Side-chain substitutions in a minibinder against bacterial ribonuclease HII

The target was bacterial ribonuclease HII, an enzyme that cleaves the RNA strand of RNA-DNA hybrids. The binding site lay mostly on its loops and helices, where charged side chains sat among exposed hydrophobic patches.

Target sequence: MIIVGVDEAGRGPLVGSVVAGAVILPTDFNLPELTDSKKLSEKKRNILYHLITDQCQWSVGEASAQEIDEINILQATMLAMQRAVESLNVKYDQVLVDGNRCPDLCNCTAIVKGDLTEPVISAASIIAKVTRDRQMIELDKKYPQYGFAKHKGYGTKVHLEALQQYGAIEGEHRFSFAPVNRVQMRG

Starting minibinder, 63 residues: MEEELDALFDLAEEKGRVTWRDMFSHLRSRGLSPREARELVRMFSEWYNSDQNFTDPGARRRR

Folding the sequences together gives this model.
């Protein structure tokens, strides 16, 4: 039985894509930390990311800021998840998705707080989070004045002040989100 | 903060429409102080809790 775990990262940031991870754990894979209730540090999350990407089948899918603006954050999250699973290009028996809603995929089950109870979903959450964090670090290199490397796109004071001072970045910021929309409307 | 914001997104996606009371009670049950919960509910309501963010995109906007 081949089971795919799926989770997303990046619903709350004002910028960038929403990213989904999809993972298949090998039968003998054992990482107890995946369902440990303790909060993972960035360092530990990166260690687990490397173990997962080295030992598991995995993929990412994403929906851009523009797609979020076009179809909303809920549907963009579903699209990212669907893309992640399809990108695995593996015949699977079941998909387990974190949360309360499945994307348009066969044999899908949504598990509320599944990242805390299902190792395969927890692994997917790490893939999604690390991938998106790296995207924000790269965006910071291109636009260093916004603070993306630190706040990862969330609406911190630094980010909101940068929006007022420098404006929103077309193609990167989510113009359907109010803090971004307000700046564009004033400009 | 990320975890609590994600919890509100989960709640909104589950209910489709969340009240201030729903969000506040949920955050309080997660251990936030009344002040912290009020501030996060206000932020979420202003920034994210709009019909356009949680509706079915099958109803595309007219041109």
């Amino acid at each position: 039985m081949i089971i795919v775990g799926v989770d997303e990262a990046g619903r709350g940031p004002l910028v960038g894509s929403v990213v989904a991870g999809a993972v298949i754990l090998p039968t003998d894979f054992n990482l107890p930390e995946l369902t440990d209730s303790k909060k993972l540090s960035e360092k530990k999350r990166n260690i687990l990311y490397h173990l997962i990407t080295d030992q598991c089948q995995w993929s990412v899918g994403e929906a851009s800021a523009q797609e979020i603006d076009e179809i909303n954050i809920l549907q963009a999250t579903m699209l990212a998840m669907q893309r992640a699973v399809e990108s695995l290009n593996v015949k699977y028996d079941q998909v387990l998705v974190d949360g309360n809603r499945c994307p348009d995929l066969c044999n899908c089950t949504a598990i509320v707080k599944g990242d805390l109870t299902e190792p395969v979903i927890s692994a997917a959450s790490i893939i999604a989070k690390v991938t998106r964090d790296r995207q924000m670090i790269e965006l910071d290199k291109k636009y260093p004045q916004y603070g993306f490397a630190k706040h990862k796109g969330y609406g911190t004071k630094v980010h909101l002040e940068a929006l007022q001072q420098y404006g929103a970045i077309e193609g990167e910021h989510r113009f359907s989100f109010a803090p971004v929309n307000r700046v564009q409307m004033r400009g | 903060m990320e975890e609590e914001l994600d919890a509100l997104f989960d709640l909104a996606e589950e209910k489709g429409r969340v009240t201030w009371r729903d969000m506040f009670s949920h955050l309080r049950s997660r251990g936030l102080s009344p002040r912290e919960a009020r501030e996060l509910v206000r932020m979420f309501s202003e920034w994210y809790n709009s019909d356009q963010n949680f509706t079915d995109p099958g109803a595309r906007r007219r041109r």

All structures and binding effects here were predicted by a model, and experiments might show something different.

In the starting design, binder helix 1 ran past target Tyr154, Arg11, Gly12 and Asn100. Helix 3 reached target Gly155, Leu160 and Pro179, and the following loop lay along target Asn72, Ile73 and Leu74. Each mutant was made from, and compared with, the current lead, which was initially this design.

Leu5Lys put a charged side chain into binder helix 1, where leucine had rested against target Tyr154. The calculation strongly disfavored it, and the leucine stayed. The mutant could not be placed reliably on the target, so its contacts were unknown. Lysine probably made a poor substitute for a nonpolar group covering the tyrosine ring.

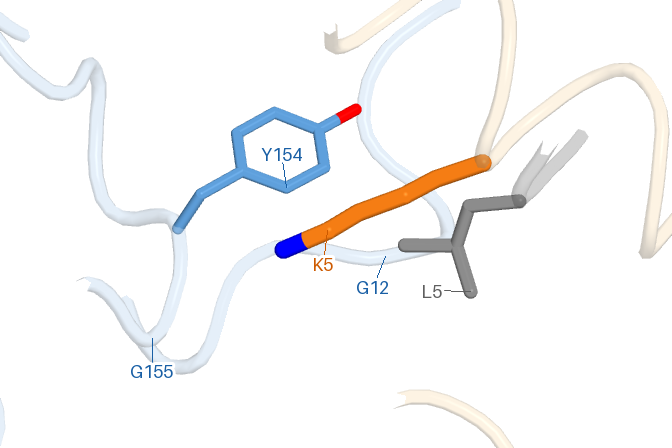
Leu5Lys is shown with the old side chain in gray, the new one in orange, and target Gly12, Tyr154 and Gly155 in blue. Here and below, any dashes link polar atoms that lie close in one sampled model; only those that persist from model to model count as bonds in the text.

Thr55Leu changed a binder loop residue that had a backbone hydrogen bond with target Asn72. The substitution was predicted to be tolerated, without benefit, and was not kept. Leucine found no lasting partner, and binder Gln52 and Pro57 lost their respective contacts with target Asn72 and Gln75. These interactions apparently contributed little.

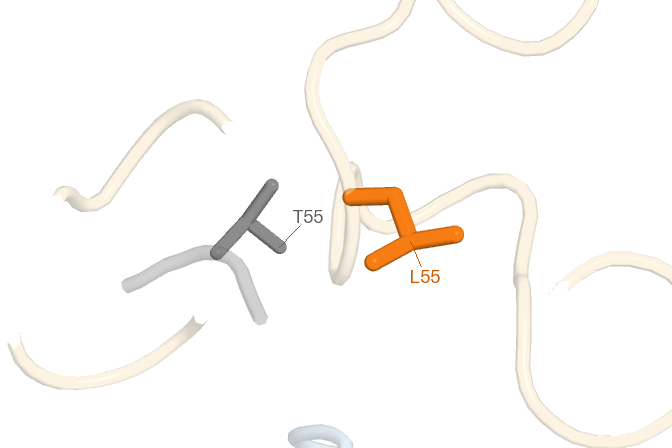
Thr55Leu is shown with the old binder overlaid on the new pose and no target residue near enough to draw.

Ser50Leu replaced a small polar residue in the same loop that had no persistent contact with the target. This mutant was a better predicted binder and became the current lead. The leucine made no persistent contact in this model either, and the same Gln52 and Pro57 interactions disappeared from the binder, so the contacts did not explain the gain.

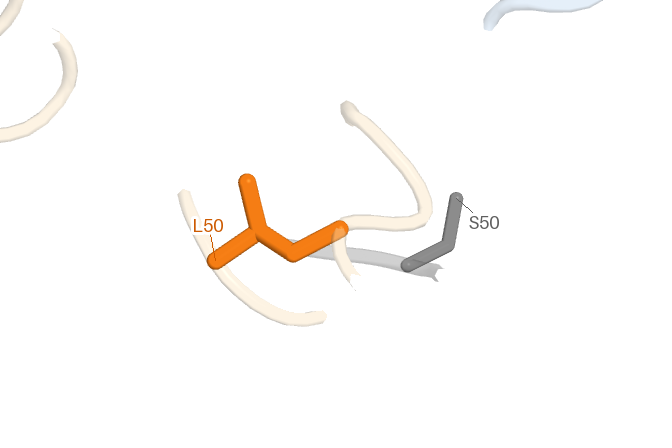
Ser50Leu is shown with no target residue within drawing distance.

Asn53Tyr introduced an aromatic ring into the binder loop, where asparagine now lay against target Asn72 and shared a backbone hydrogen bond with it. The calculation favored the substitution, and it joined Ser50Leu in the current lead. Tyrosine settled against target Leu74, while binder Phe9, Asn49 and Leu50 picked up contacts with target Leu74, Ser176 and Asn72, respectively. The ring probably covered exposed hydrophobic surface and helped seat the surrounding residues.

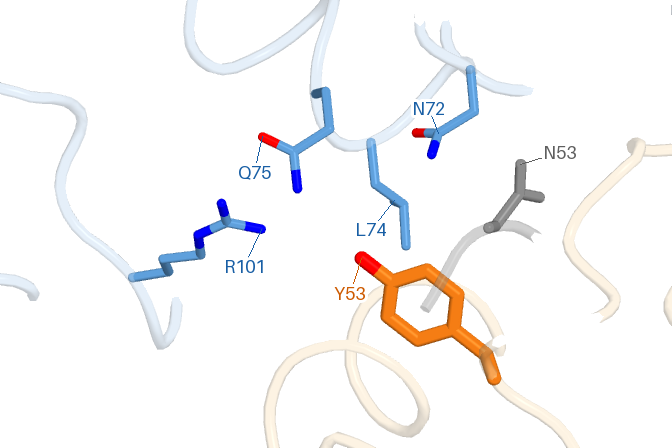
Asn53Tyr is shown near target Asn72, Leu74, Gln75 and Arg101, with the old binder overlaid on the new pose.

Trp47Asn removed the large indole from binder helix 3. The tryptophan had touched target Leu14, Gly155, Leu160 and Pro179, and its backbone had hydrogen-bonded to that of target Ala178. The change was predicted to be severely damaging and was discarded. Asparagine retained only the backbone bond and the Pro179 contact, probably because it was too small and polar to fill this hydrophobic patch.

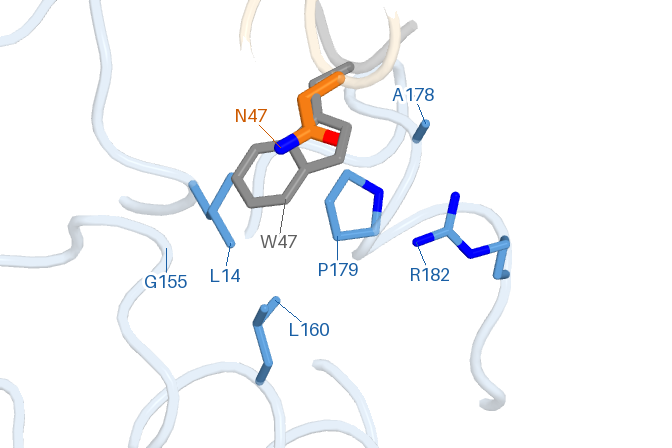
Trp47Asn is shown among target Leu14, Gly155, Leu160, Ala178, Pro179 and Arg182.

Trp47Met exchanged the same tryptophan, on the same patch, for a flexible nonpolar side chain. The mutant was a far poorer predicted binder, and tryptophan remained. Like asparagine, methionine held on to target Ala178 and Pro179 but lost Leu14, Gly155 and Leu160. Hydrophobicity alone therefore seemed insufficient, and the breadth of the indole was likely needed to span the patch.

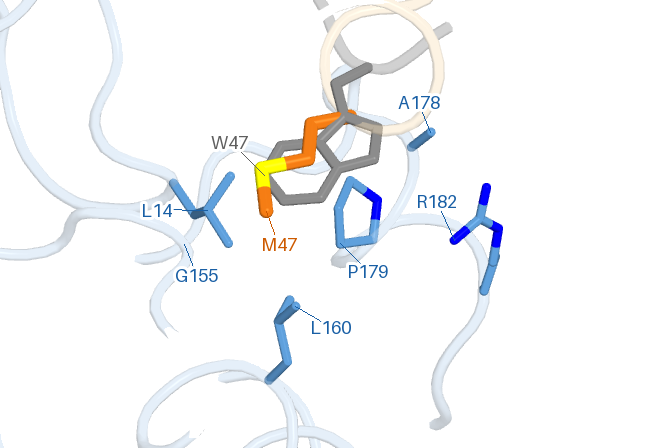
Trp47Met is shown among target Leu14, Gly155, Leu160, Ala178, Pro179 and Arg182.

Leu50Lys placed a charge in the binder loop, where leucine in the current lead lay across target Asn72, Ile73 and Leu74. It was heavily disfavored by the calculation and was dropped. Lysine made no stable contact, and binder Phe9, Trp47 and Asn49 lost touch with target Leu74, Leu14 and Ser176, respectively. Together with the weaker showing of serine, this suggested that the position needed a nonpolar side chain.

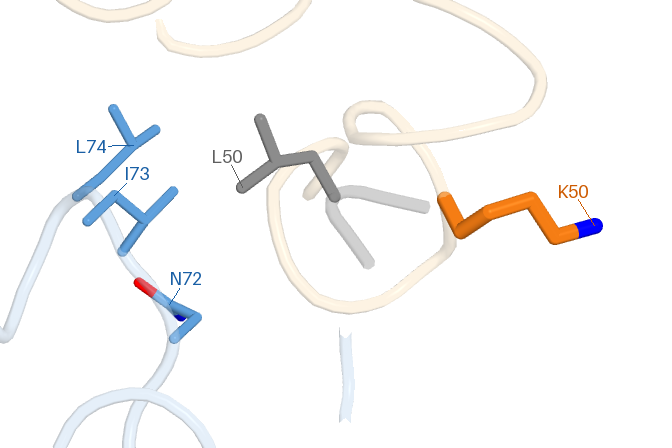
Leu50Lys is shown beside target Asn72, Ile73 and Leu74.

Glu3Ile replaced a glutamate in binder helix 1 that formed a salt bridge with target Lys39. Predicted binding was essentially unchanged, and the current lead stood. Isoleucine did not engage the target. The salt bridge may have been worth little, as is common when water competes for both charges.

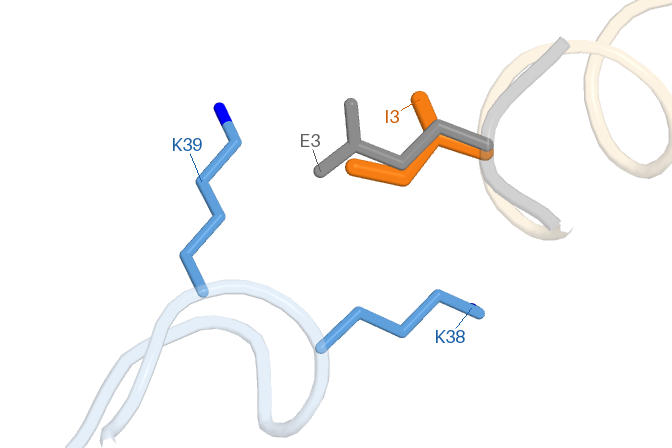
Glu3Ile is shown near target Lys38 and Lys39.

Phe9Met took an aromatic ring out of binder helix 1, where it had nestled against target Arg11, Gly12, Ile73 and Leu74. The result was a poorer predicted binder, which was set aside. Methionine still reached Arg11, Ile73 and Leu74 but missed Gly12. Glycine leaves its backbone exposed, and phenylalanine probably fitted that surface more closely than a narrow chain could.

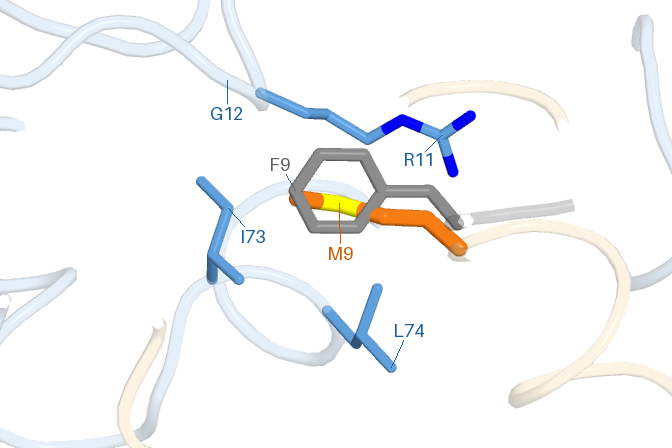
Phe9Met is shown against target Arg11, Gly12, Ile73 and Leu74.

Asn49Met lengthened a binder loop residue that leaned on target Ser176 and removed its amide. The calculation disfavored this mutant, so asparagine was retained. Methionine only grazed Ser176, and contacts along binder helix 1 shifted, with Phe9 losing target Leu74. A compact polar residue may have suited the serine and the loop's shape better.

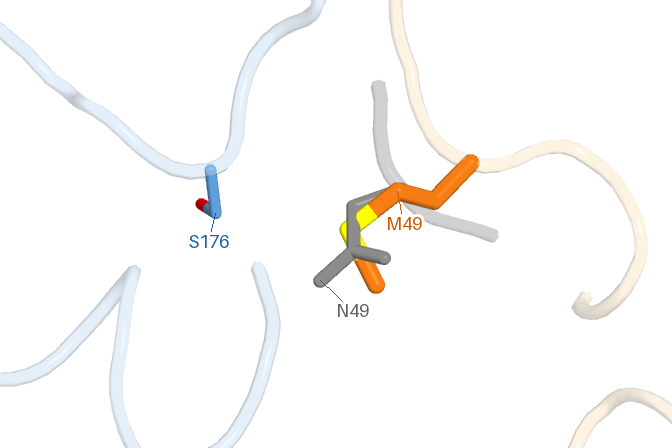
Asn49Met is shown next to target Ser176.

Gly58Ser added a small side chain in binder helix 4, at a position with no regular target contact. It was predicted to be neutral and was not carried forward. Serine also stayed clear of the target, which probably accounted for the lack of effect.

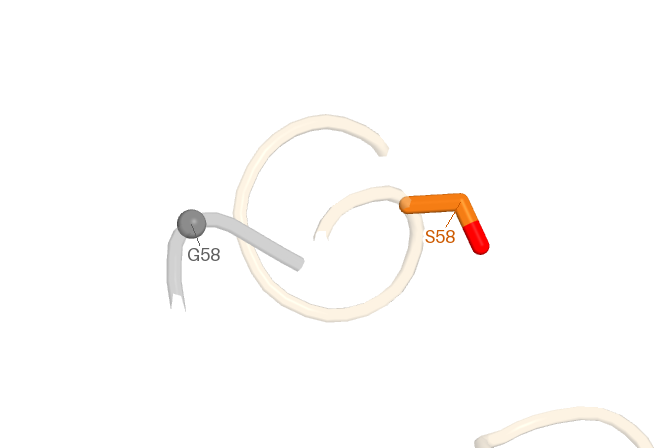
Gly58Ser is shown with the old binder overlaid on the new pose and no target residue close enough to include.

Phe9Asp substituted a short acidic side chain for the binder ring that touched target Arg11, Gly12, Ile73 and Leu74. The predicted damage was large, and phenylalanine stayed. No trustworthy bound arrangement emerged. Although aspartate can pair with arginine, any such attraction was probably outweighed by losing the ring and bringing a charge close to nonpolar side chains.

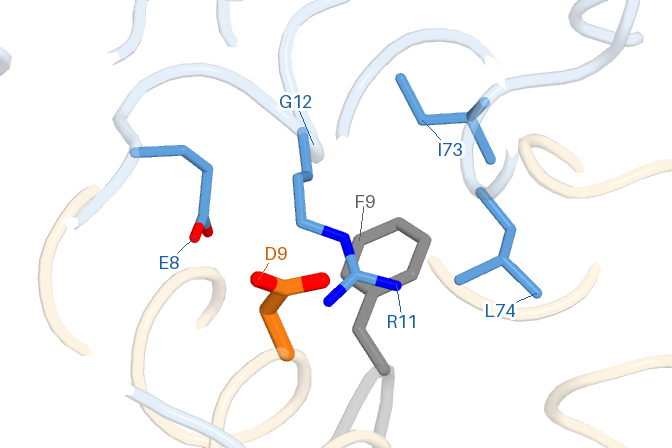
Phe9Asp is shown with target Glu8, Arg11, Gly12, Ile73 and Leu74.

Glu3Ala trimmed the binder glutamate that paired with target Lys39 down to a methyl group. The calculation neither favored nor disfavored it, and glutamate was kept. Alanine had no lasting target contact. Its agreement with the bulkier isoleucine strengthened the inference that the salt bridge was dispensable.

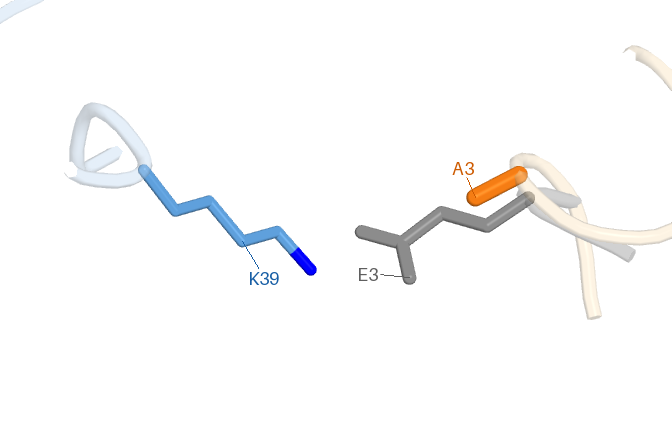
Glu3Ala is shown near target Lys39.

Phe9Tyr added a hydroxyl to the binder ring lying against target Arg11, Gly12, Ile73 and Leu74. This mutant was a much poorer predicted binder and was rejected. Tyrosine kept Arg11 and Ile73 but lost Gly12 and Leu74, and binder Trp47, Asn49 and Leu50 also gave up contacts. The site likely had no room or partner for the hydroxyl, which would have pushed the binder out of its close fit.

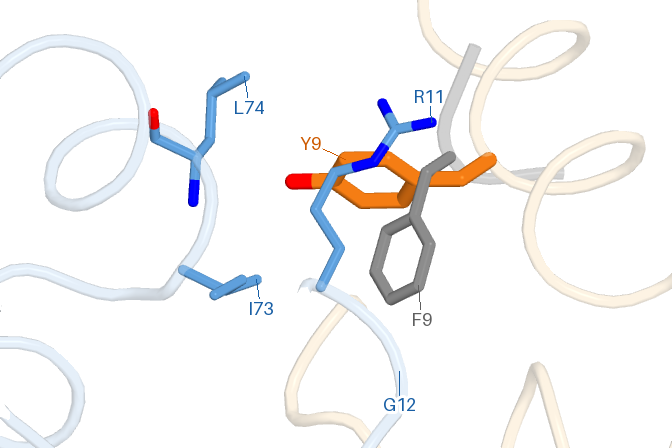
Phe9Tyr is shown against target Arg11, Gly12, Ile73 and Leu74.

Tyr53His put a smaller, more polar ring where the binder tyrosine covered target Leu74. It was predicted to be damaging, and the current lead was unchanged. Histidine still met Leu74, but the contacts that binder Phe9, Asn49 and Leu50 had gained with tyrosine disappeared. The larger ring thus seemed to matter partly through how it positioned other residues.

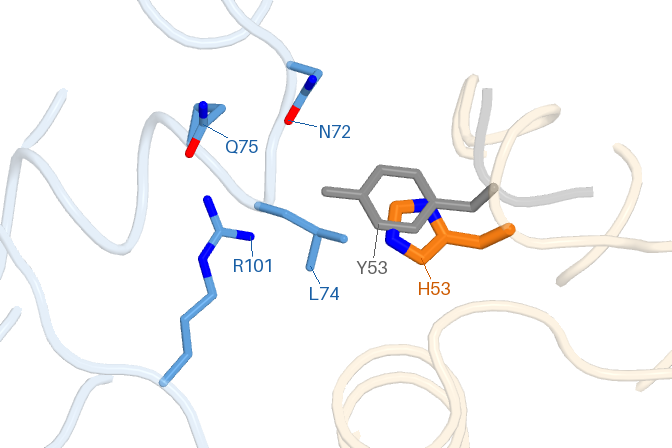
Tyr53His is shown near target Asn72, Leu74, Gln75 and Arg101.

Ala12Ile enlarged a residue in binder helix 1 that only brushed target Leu74. The substitution was predicted to be advantageous, and the current lead became Ala12Ile/Ser50Leu/Asn53Tyr. Isoleucine made full contact with Leu74. Binder Glu13 switched its salt bridge from target Arg11 to Arg101, binder Tyr53 gained a hydrogen bond to target Asn72, and binder Asp10 lost its backbone hydrogen bond with target Asn100. Filling the gap beside Leu74 probably helped, though the polar rearrangement may also have contributed.

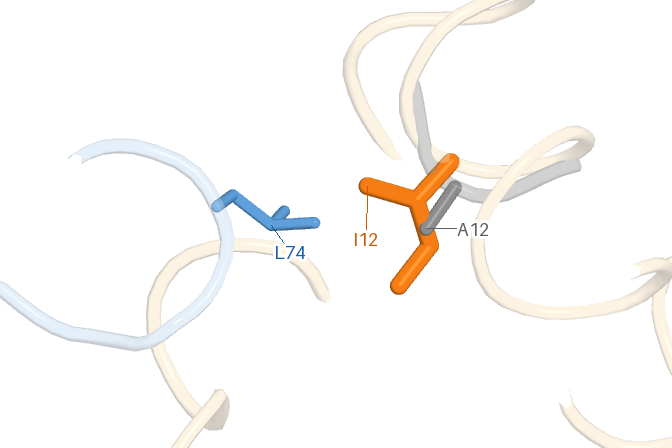
Ala12Ile is shown beside target Leu74.

Glu14Phe swapped an acidic side chain for an aromatic one where binder helix 1 met target Asn100. The mutant was a comparable predicted binder and was not adopted. Phenylalanine touched Asn100 just as glutamate had, suggesting that this contact depended little on side-chain chemistry.

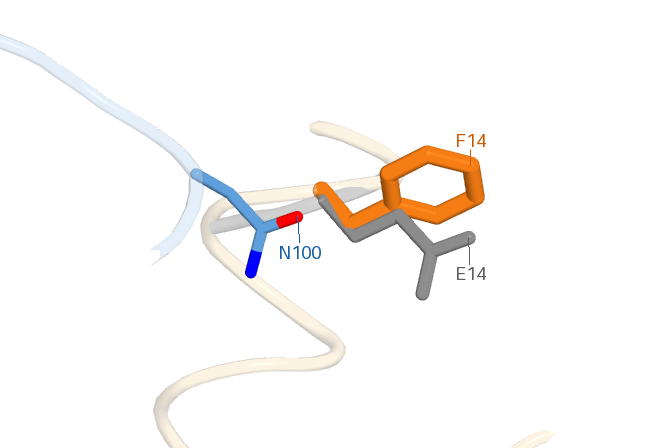
Glu14Phe is shown next to target Asn100.

Tyr53Leu removed the ring and hydroxyl of the binder residue that now rested on target Leu74 and hydrogen-bonded to target Asn72. The calculation disfavored it, and tyrosine stayed. Leucine lost the hydrogen bond and scarcely reached Leu74, while binder Ile12 and Glu13 also came away from that residue. As with asparagine and histidine, the shorter side chain apparently could not support this part of the interface as well as tyrosine.

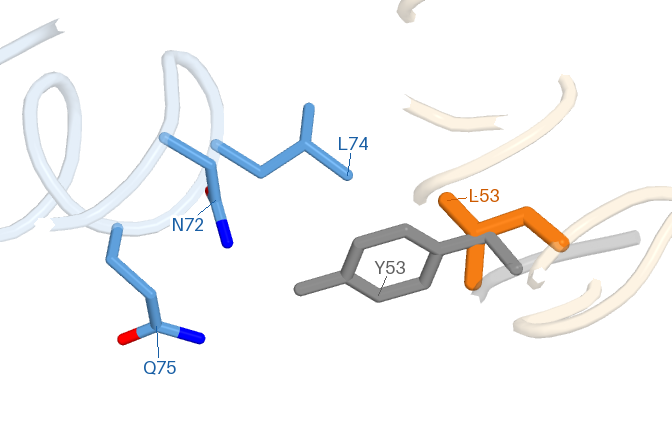
Tyr53Leu is shown near target Asn72, Leu74 and Gln75.

The best design overall was Ala12Ile/Ser50Leu/Asn53Tyr, a far better predicted binder than the starting design, with a confidently modelled interface.

Final sequence: MEEELDALFDLIEEKGRVTWRDMFSHLRSRGLSPREARELVRMFSEWYNLDQYFTDPGARRRR

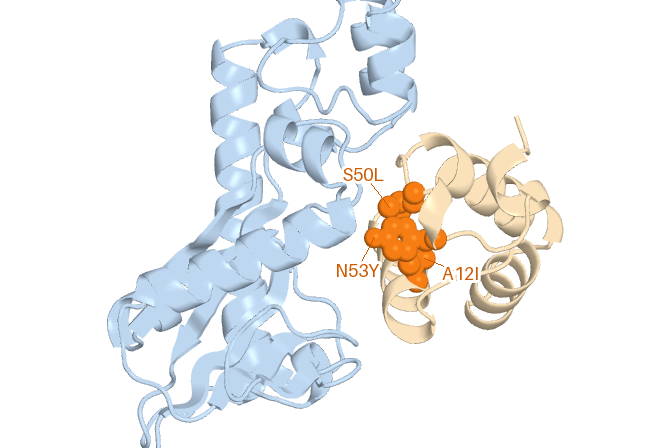
The whole final complex is shown with the target in pale blue, the binder in pale orange, and the side chains that differ from the start as orange spheres.

The predictions favored a binder that covered this target's nonpolar patches with closely fitting side chains. On the binder, that meant leucine at position 5 against target Tyr154, phenylalanine at 9 against target Arg11, Gly12 and Leu74, and tryptophan at 47 across target Leu14, Gly155, Leu160 and Pro179. They also favored surrounding target Leu74 with binder Ile12, Leu50 and Tyr53, and keeping the compact binder Asn49 beside target Ser176.

The calculation disfavored the charges tried at binder positions 5, 9 and 50, smaller side chains at 47 and 53, methionine at 9 or 49, and even an added hydroxyl at 9. Binder positions 3, 14, 55 and 58 tolerated the substitutions tried but offered no predicted gain.